Q: A phenylalanine on a strand, grouped with leucine and isoleucine side chains, marks this site on a MEKHLA domain-containing protein from Myxococcus. The binder is an 81-residue minibinder.

The target sequence, possibly a single domain of the protein: MLPLLEVLDASYQRMRRRPLGAGACPSSLEQAPLGERLEWLHTQAPFMLLAQDTQADPVYFYSNATASERFGYSAEEFLVTPARFSAPPEGREERAELIERTYALGFTVGYSGVRVTKTGRLFRIHDVELWVVHDATGILIGLGALVWTAPL

The starting binder: LLPPPASTVAFAQVHIERYLHWLREYKRLKRAGGRATPEEVARAEHYKDDAGRALEAFLARRAQRDFSPTLRVFRAQKRAI

Modelled complex:
């Protein structure tokens, strides 16, 4: 998981010109080695981090601990669950439009919406950041997402 | 051939894990006989084949990288299912 998160961070920095999680992580981690910040992002960050692939019906190929906690999916379950199922049926077109805009612009910020857990509970998302992700060989691999959550 | 970067190996593993999941599911449903519907079997087969195509496409775009160690492990895992 951390090698994938390193790729998400590198793409985020290219698009947003600051480290992933800057402003929310402890200031000691902003000056720490990269691995310590990535470990905090993966295991302790209060926001969800997710990344979906470029398949016709994408799945989340990366998820942090908070994403699993909030959605109720394990990382393995995310890999075999269509990412569009994170939105209730009535919100899936809006989600698709947001993704399309992000690919066109390179990144988007400020989105708010509603998402649904594995068991069908609704929750709010806000201050969503999306960005286009390329791997270490320069090939497009999908979209990253940094997502704050709140109760409905 | 150069070895792939660690992150590229990790992404190859994502495709492999998806393929192995659906291979197990497909075989389980086939062994269930009449308890599995034709639609359930077809769905699992579709996702297995789709994950396989995604892995093949992933590797083809990175043909200058040596995935042999990763693929040896994958083939052994596949044989075990």
């Amino acid at each position: 998981m951390l090698p994938l998160l390193e790729v998400l961070d590198a793409s985020y920095q290219r698009m947003r010109r600051r480290p992933l999680g800057a402003g929310a992580c402890p200031s000691s981690l902003e000056q720490a080695p990269l691995g310590e910040r990535l470990e905090w992002l993966h295991t302790q960050a209060p926001f969800m981090l997710l990344a979906q692939d470029t398949q016709a019906d994408p799945v989340y190929f990366y998820s942090n601990a908070t994403a699993s906690e909030r959605f109720g999916y394990s990382a393995e379950e995310f890999l075999v669950t269509p990412a569009r199922f994170s939105a209730p049926p009535e919100g899936r077109e809006e989600r698709a439009e947001l993704i399309e805009r992000t690919y066109a612009l390179g990144f988007t910020v400020g989105y708010s919406g509603v998402r649904v857990t594995k068991t069908g509970r609704l929750f709010r998302i806000h201050d969503v950041e999306l960005w286009v992700v390329h791997d270490a060989t320069g090939i497009l691999i999908g979209l990253g997402a940094l997502v704050w959550t709140a109760p409905l | 051939l150069l070895p792939p970067p660690a992150s590229t190996v990790a992404f190859a593993q994502v495709h492999i894990e998806r393929y192995l999941h659906w291979l197990r599911e497909y075989k389980r449903l086939k062994r269930a006989g009449g308890r599995a519907t034709p639609e359930e079997v077809a769905r699992a087969e579709h996702y297995k084949d789709d994950a396989g195509r995604a892995l093949e496409a992933f590797l083809a775009r990175r043909a200058q990288r040596d995935f042999s160690p990763t693929l040896r492990v994958f083939r052994a895992q596949k044989r075990a299912i």

How do the two meet?

A: Every structure and outcome here is a computed prediction, and none comes from an assay. On the binder's first helix, F11 nestles against that phenylalanine, target F61, along with L4 and I141. Binder R18 forms a salt bridge with target D53, while binder H21 and W22 lean on target V80. Farther along the binder, R61 and R62 rest against target I139, and R62 pairs with target D135.

Q: The starting design is the current lead. What does the first round's mutation, F11V, do?

A: Predicted binding is weaker. F11 spans target L4, F61 and I141, whereas the valine variant has no reliable placement. Valine is hydrophobic too, but probably too short to fill that space.

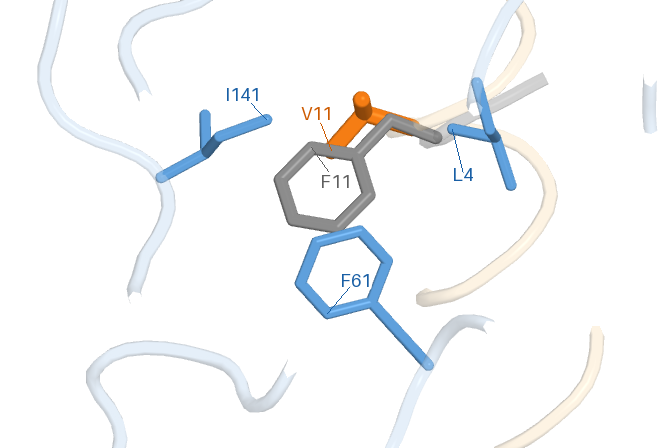
F11V near target L4, F61 and I141, with the old side chain gray, the new one orange and target residues blue. The close-ups each come from a single predicted structure, whose polar contacts are dashed; the text follows the consensus of the predictions, so the two can differ.

Q: And F11Q?

A: The design is far less likely to bind, by the model. Again no dependable bound arrangement emerges. Glutamine has more reach than valine, but its polar amide is presumably costly to bury among the greasy side chains that F11 touches.

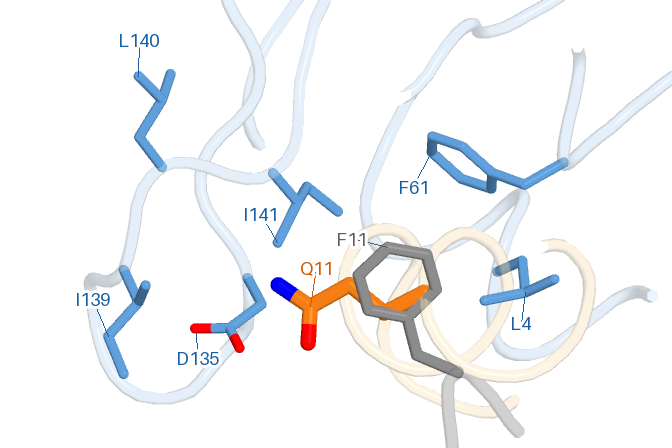
F11Q laid onto the earlier design's pose, with target residues including L4, F61 and I141.

Q: What about W22Q, farther along the first helix?

A: It weakens predicted binding. Tryptophan lies against target V80, which glutamine only grazes. The likely cost is the loss of a nonpolar cover for that valine.

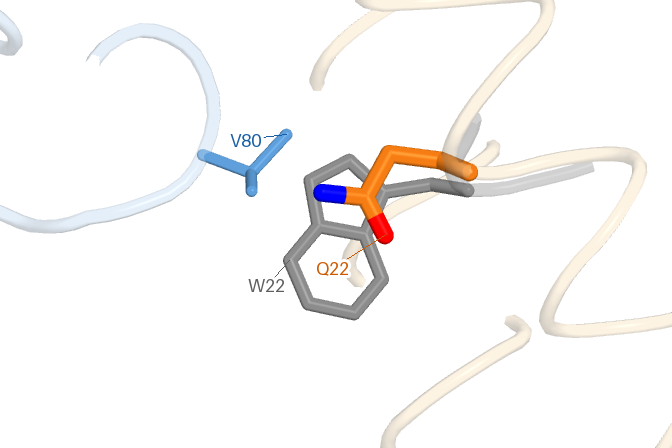
W22Q beside target V80.

Q: How does A10L fare, on the same helix?

A: Predicted binding is much weaker. Alanine sits against target L4, and with leucine the binder cannot be placed with confidence. There may be room for little more than a methyl group here.

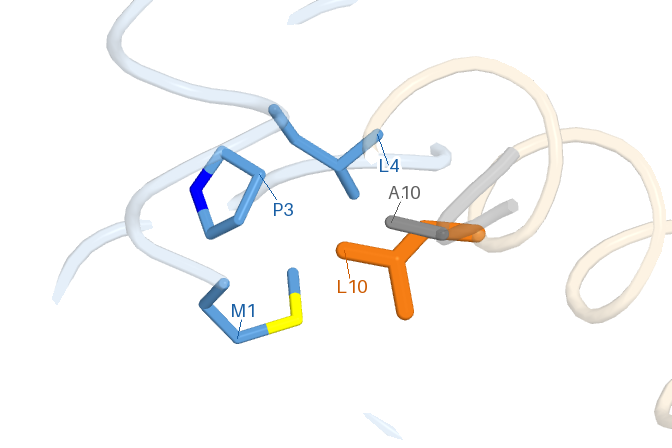
A10L with target M1, P3 and L4.

Q: What happens with H21N?

A: By the model, binding becomes less likely. Histidine on the first helix touches target V80, while the asparagine variant has no trustworthy pose to reveal a cause. The starting design remains the current lead.

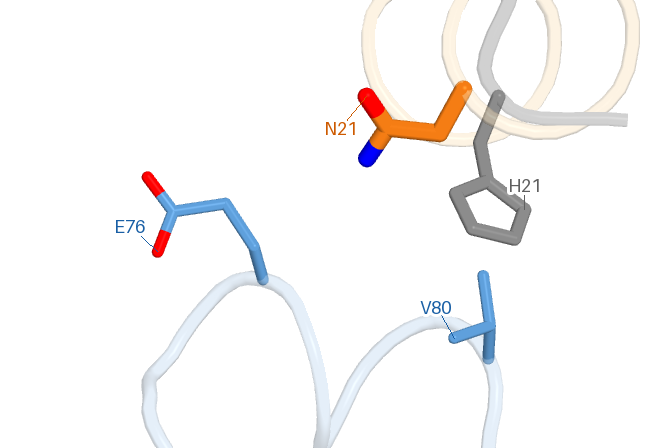
H21N near target E76 and V80.

Q: And R65F, in the loop after the second helix?

A: Predicted binding is far stronger, and this becomes the current lead. Arginine only skims target T137, but phenylalanine settles against it. A flat, uncharged ring plausibly makes a better partner for threonine's methyl group than a flexible, charged chain does.

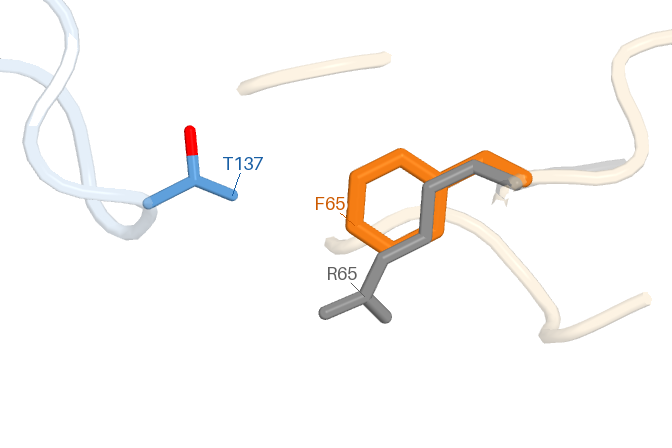
R65F beside target T137.

Q: What does F65N do at that position?

A: It makes the design much less likely to bind, by the model. Asparagine keeps no lasting hold on the target, which supports the idea that the ring's contact with T137 matters. F65 stays.

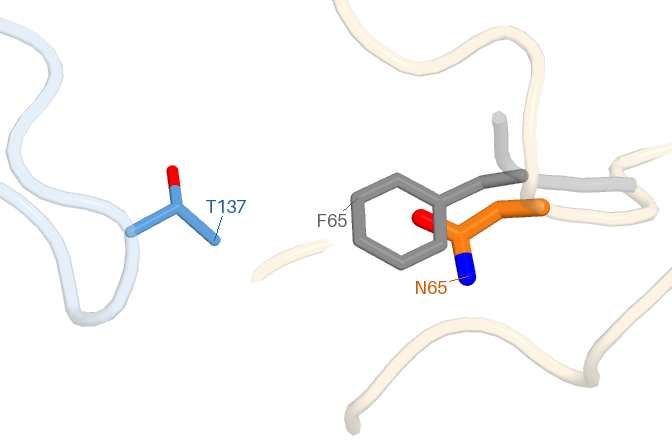
F65N beside target T137.

Q: How about R62V, in the same loop?

A: Predicted binding weakens. Arginine offers a charge to target D135 and a long stem to I139, and valine maintains neither contact. Elsewhere, binder A6 and V14 pick up contacts with target P3 and F61 respectively, relative to the current lead, but these apparently do not compensate.

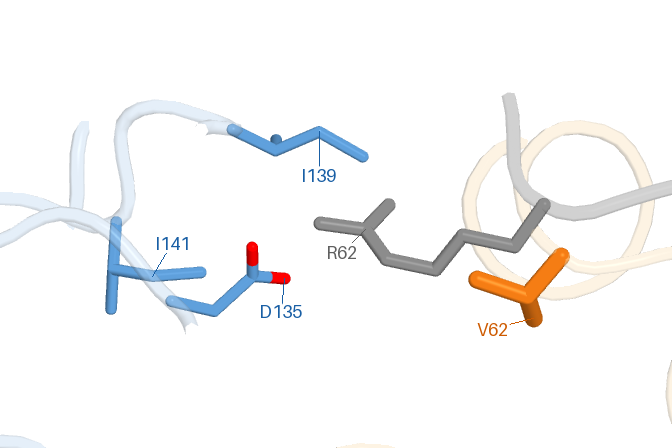
R62V with target D135, I139 and I141.

Q: And R61K, on the second helix?

A: The model makes this variant less likely to bind. Arginine lies along target I139, while lysine hardly reaches it. Both are positive, so charge alone does not seem to be what this position supplies.

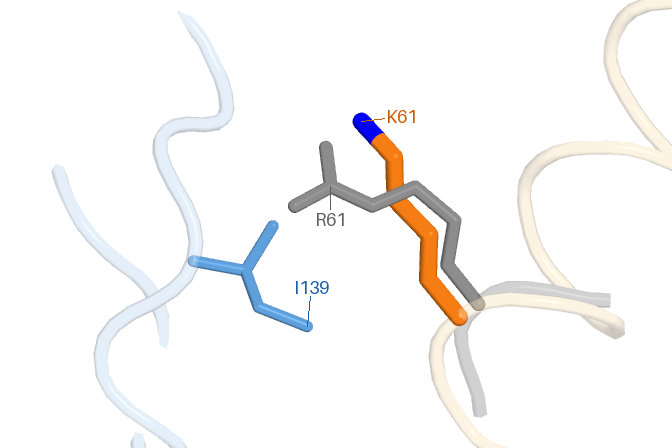
R61K next to target I139.

Q: What comes of D50K, also on the second helix?

A: Predicted binding is stronger, so the current lead is now D50K+R65F. Either side chain only brushes target Q55. The contact changes appear at binder R18, which regains the D53 salt bridge seen in the starting design, adds hydrogen bonds to the backbone of target V59 and Y60, and gives up its packing against L79. Reversing the charge may suit the region around the acidic D53, though that is an inference.

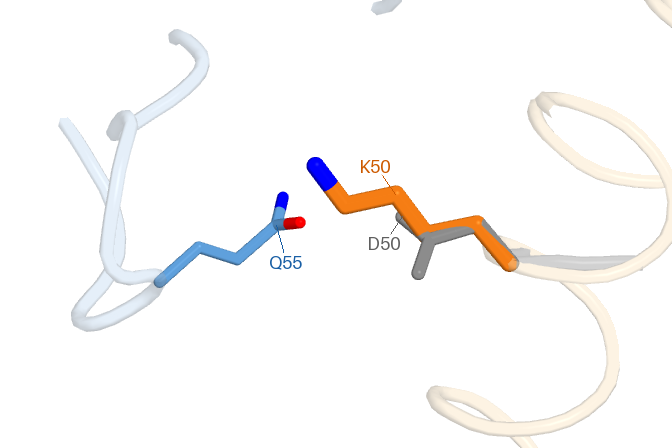
D50K near target Q55.

Q: Back on the first helix, what does H21S do?

A: Predicted binding is about the same, and the mutation is not kept. Histidine's contact with target V80 gives way to glancing touches on E76 and V80. Binder R18 recovers its packing against target L79, while binder R61 loses target I139. The contacts do not explain why serine is tolerated here when asparagine is costly in the starting design.

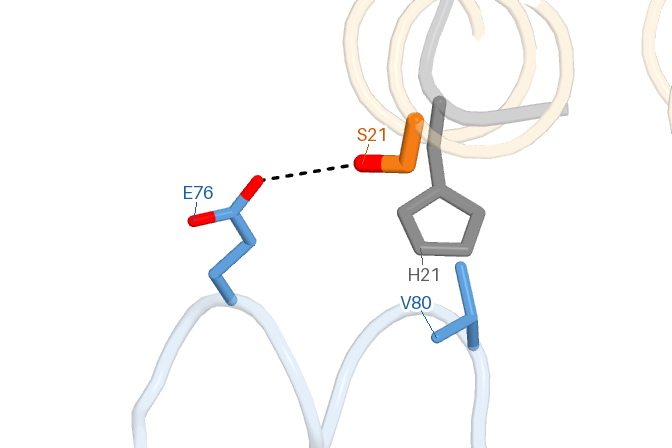
H21S with target E76 and V80.

Q: And H21L?

A: By the model, it is about as likely to bind as the current lead. Leucine keeps the contact with target V80 and adds E76, and binder R18 again leans on target L79. The extra contact brings no evident advantage, so H21 stays.

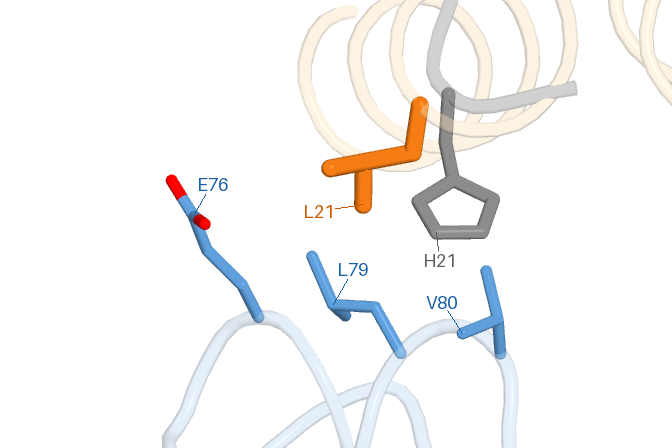
H21L with target E76, L79 and V80.

Q: What is the result of R61Y?

A: Predicted binding hardly changes, and R61 is retained. Tyrosine makes only faint contact with target I139, where arginine rests against it. Lysine loosens the same contact at a cost in an earlier lead, so that contact alone cannot account for both outcomes.

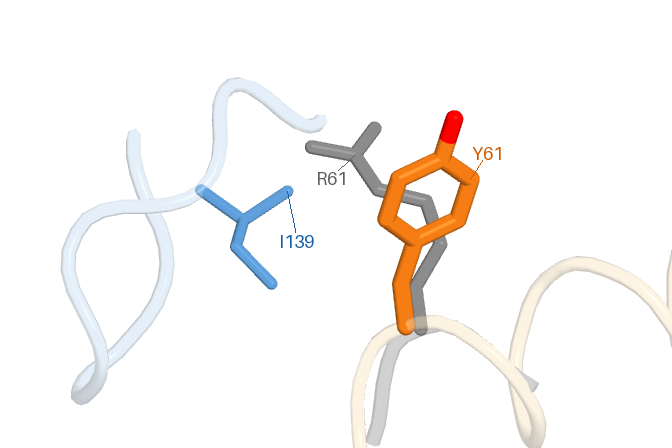
R61Y next to target I139.

Q: How does R18L turn out, on the first helix?

A: The design is far less likely to bind, by the model. In the current lead, R18 pairs with target D53, lies against V59 and donates hydrogen bonds to the backbone of V59, Y60 and L79. Leucine's side chain has neither charge nor hydrogen bond donors, which probably explains why the variant finds no convincing placement.

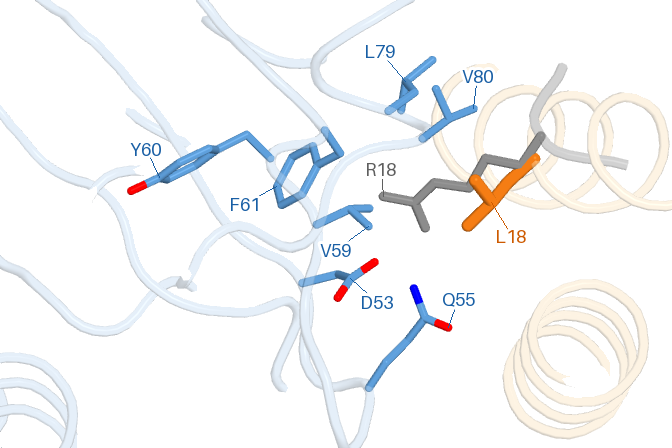
R18L among target residues including D53, V59, Y60 and L79.

Q: What about W22M?

A: Predicted binding holds roughly level, and W22 stays. Methionine rests on target V80 as tryptophan does. Taken with W22Q, this suggests that the position needs nonpolar contact but can do without a ring.

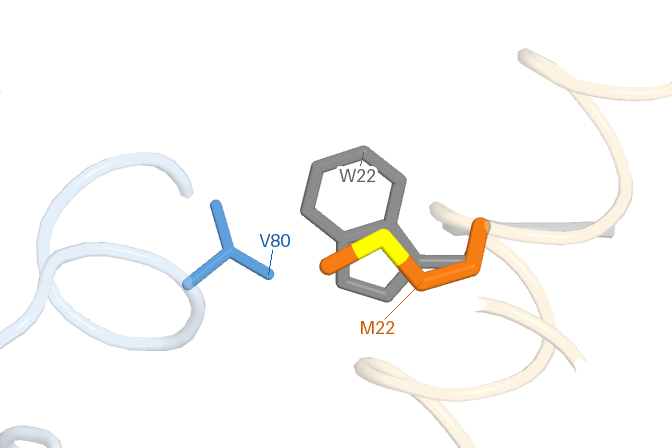
W22M beside target V80.

Q: And Q13E, on the first helix as well?

A: The model finds it about equally likely to bind, leaving the current lead in place. Neither glutamine nor glutamate engages the target consistently, so the added charge probably sits clear of the interface.

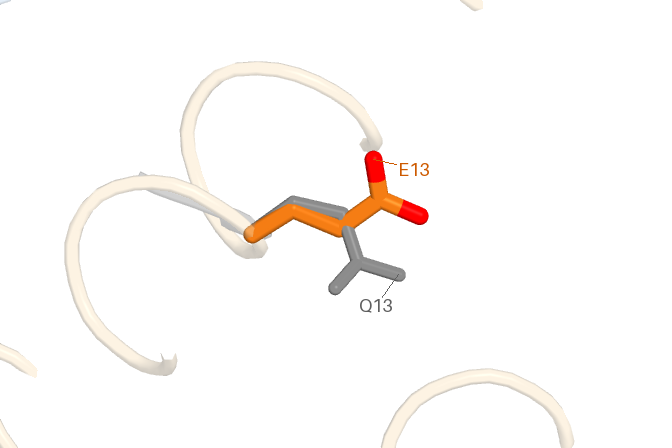
Q13E, with no target residue close enough to be drawn.

Q: What does E45Y do on the second helix?

A: It gives weaker predicted binding and is set aside. Neither glutamate nor tyrosine makes a lasting contact with the target, so the contacts leave this result unexplained.

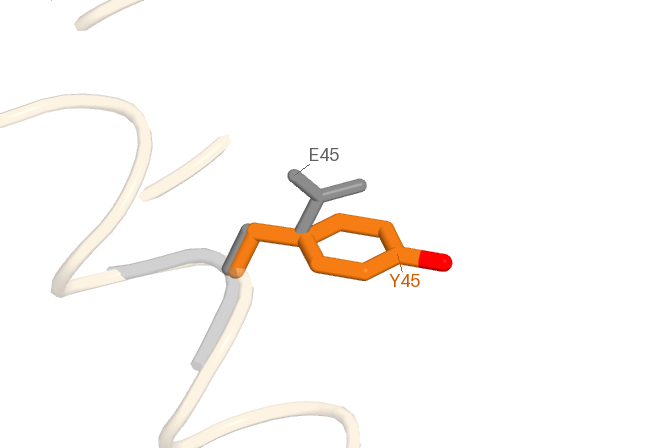
E45Y, with no target residue near enough to show.

Q: How does F11L compare?

A: The design is more likely to bind, by the model, and the mutation joins the current lead. Leucine touches the same target residues as phenylalanine: L4, F61 and I141. Unchanged partners do not explain the gain. Leucine may simply fit more comfortably, while offering reach that valine lacks and avoiding glutamine's polarity.

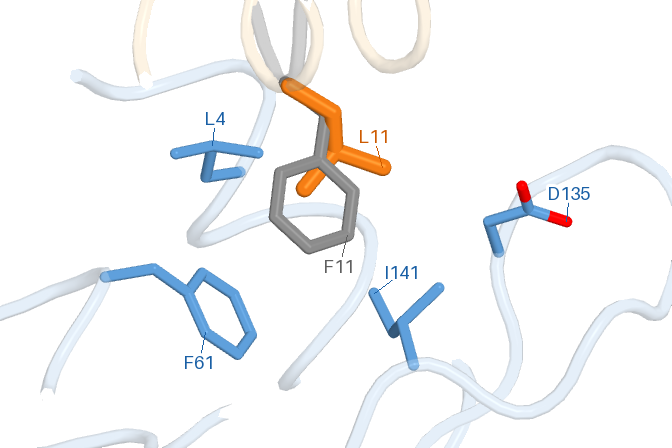
F11L with target L4, F61, D135 and I141.

Q: And R18P?

A: Predicted binding is weaker, so R18 stays. Proline merely grazes target L79 and V80, without arginine's salt bridge or backbone hydrogen bonds. Binder P5 also loses target A136, and binder V14 loses target L79. Proline may distort the helix too, though the contacts do not say why its penalty is milder than leucine's.

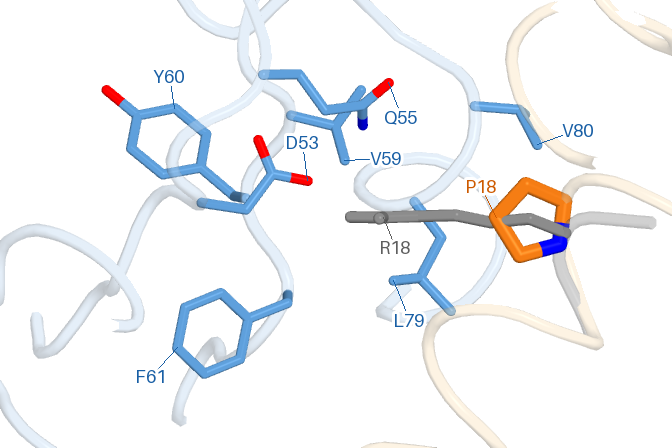
R18P among target residues including D53, V59, L79 and V80.

Q: Which design ranks highest overall?

A: The one carrying F11L+D50K+R65F. Its predicted binding is far stronger than the starting design's, and its interface is modelled with confidence.

Its sequence: LLPPPASTVALAQVHIERYLHWLREYKRLKRAGGRATPEEVARAEHYKDKAGRALEAFLARRAQFDFSPTLRVFRAQKRAI

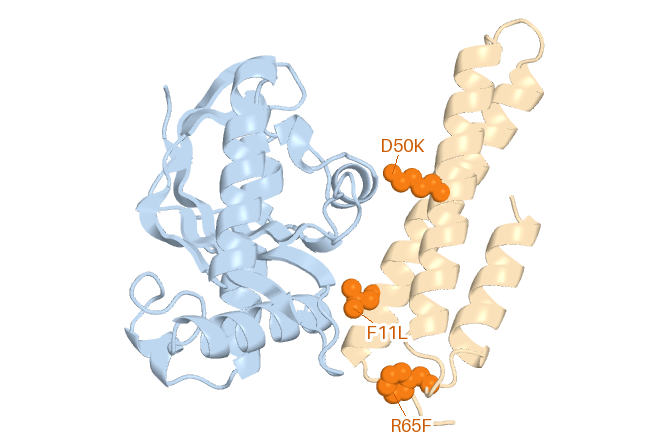
The whole final complex, with the target pale blue, the binder pale orange and the side chains changed by F11L+D50K+R65F as orange spheres.

Q: What does this target want from a binder?

A: The predictions favor a helix with a hydrophobic anchor and a charged one. Leucine is the best of the residues tried at binder position 11, facing target L4, F61 and I141. Arginine at 18 engages target D53 and the nearby backbone. Around them, the model prefers a small alanine at 10 and a sizeable nonpolar side chain at 22 over target V80. Position 21 accepts histidine, serine or leucine.

Beyond that helix, the predictions favor phenylalanine at binder position 65 against target T137, arginine at 62 for target D135 and I139, arginine or tyrosine at 61, and lysine over aspartate at 50.

They argue most strongly against leucine at 10 or 18, glutamine at 11, and asparagine or arginine at 65. Predicted binding also suffers with valine at 11 or 62, proline at 18, asparagine at 21, glutamine at 22, tyrosine at 45 and lysine at 61.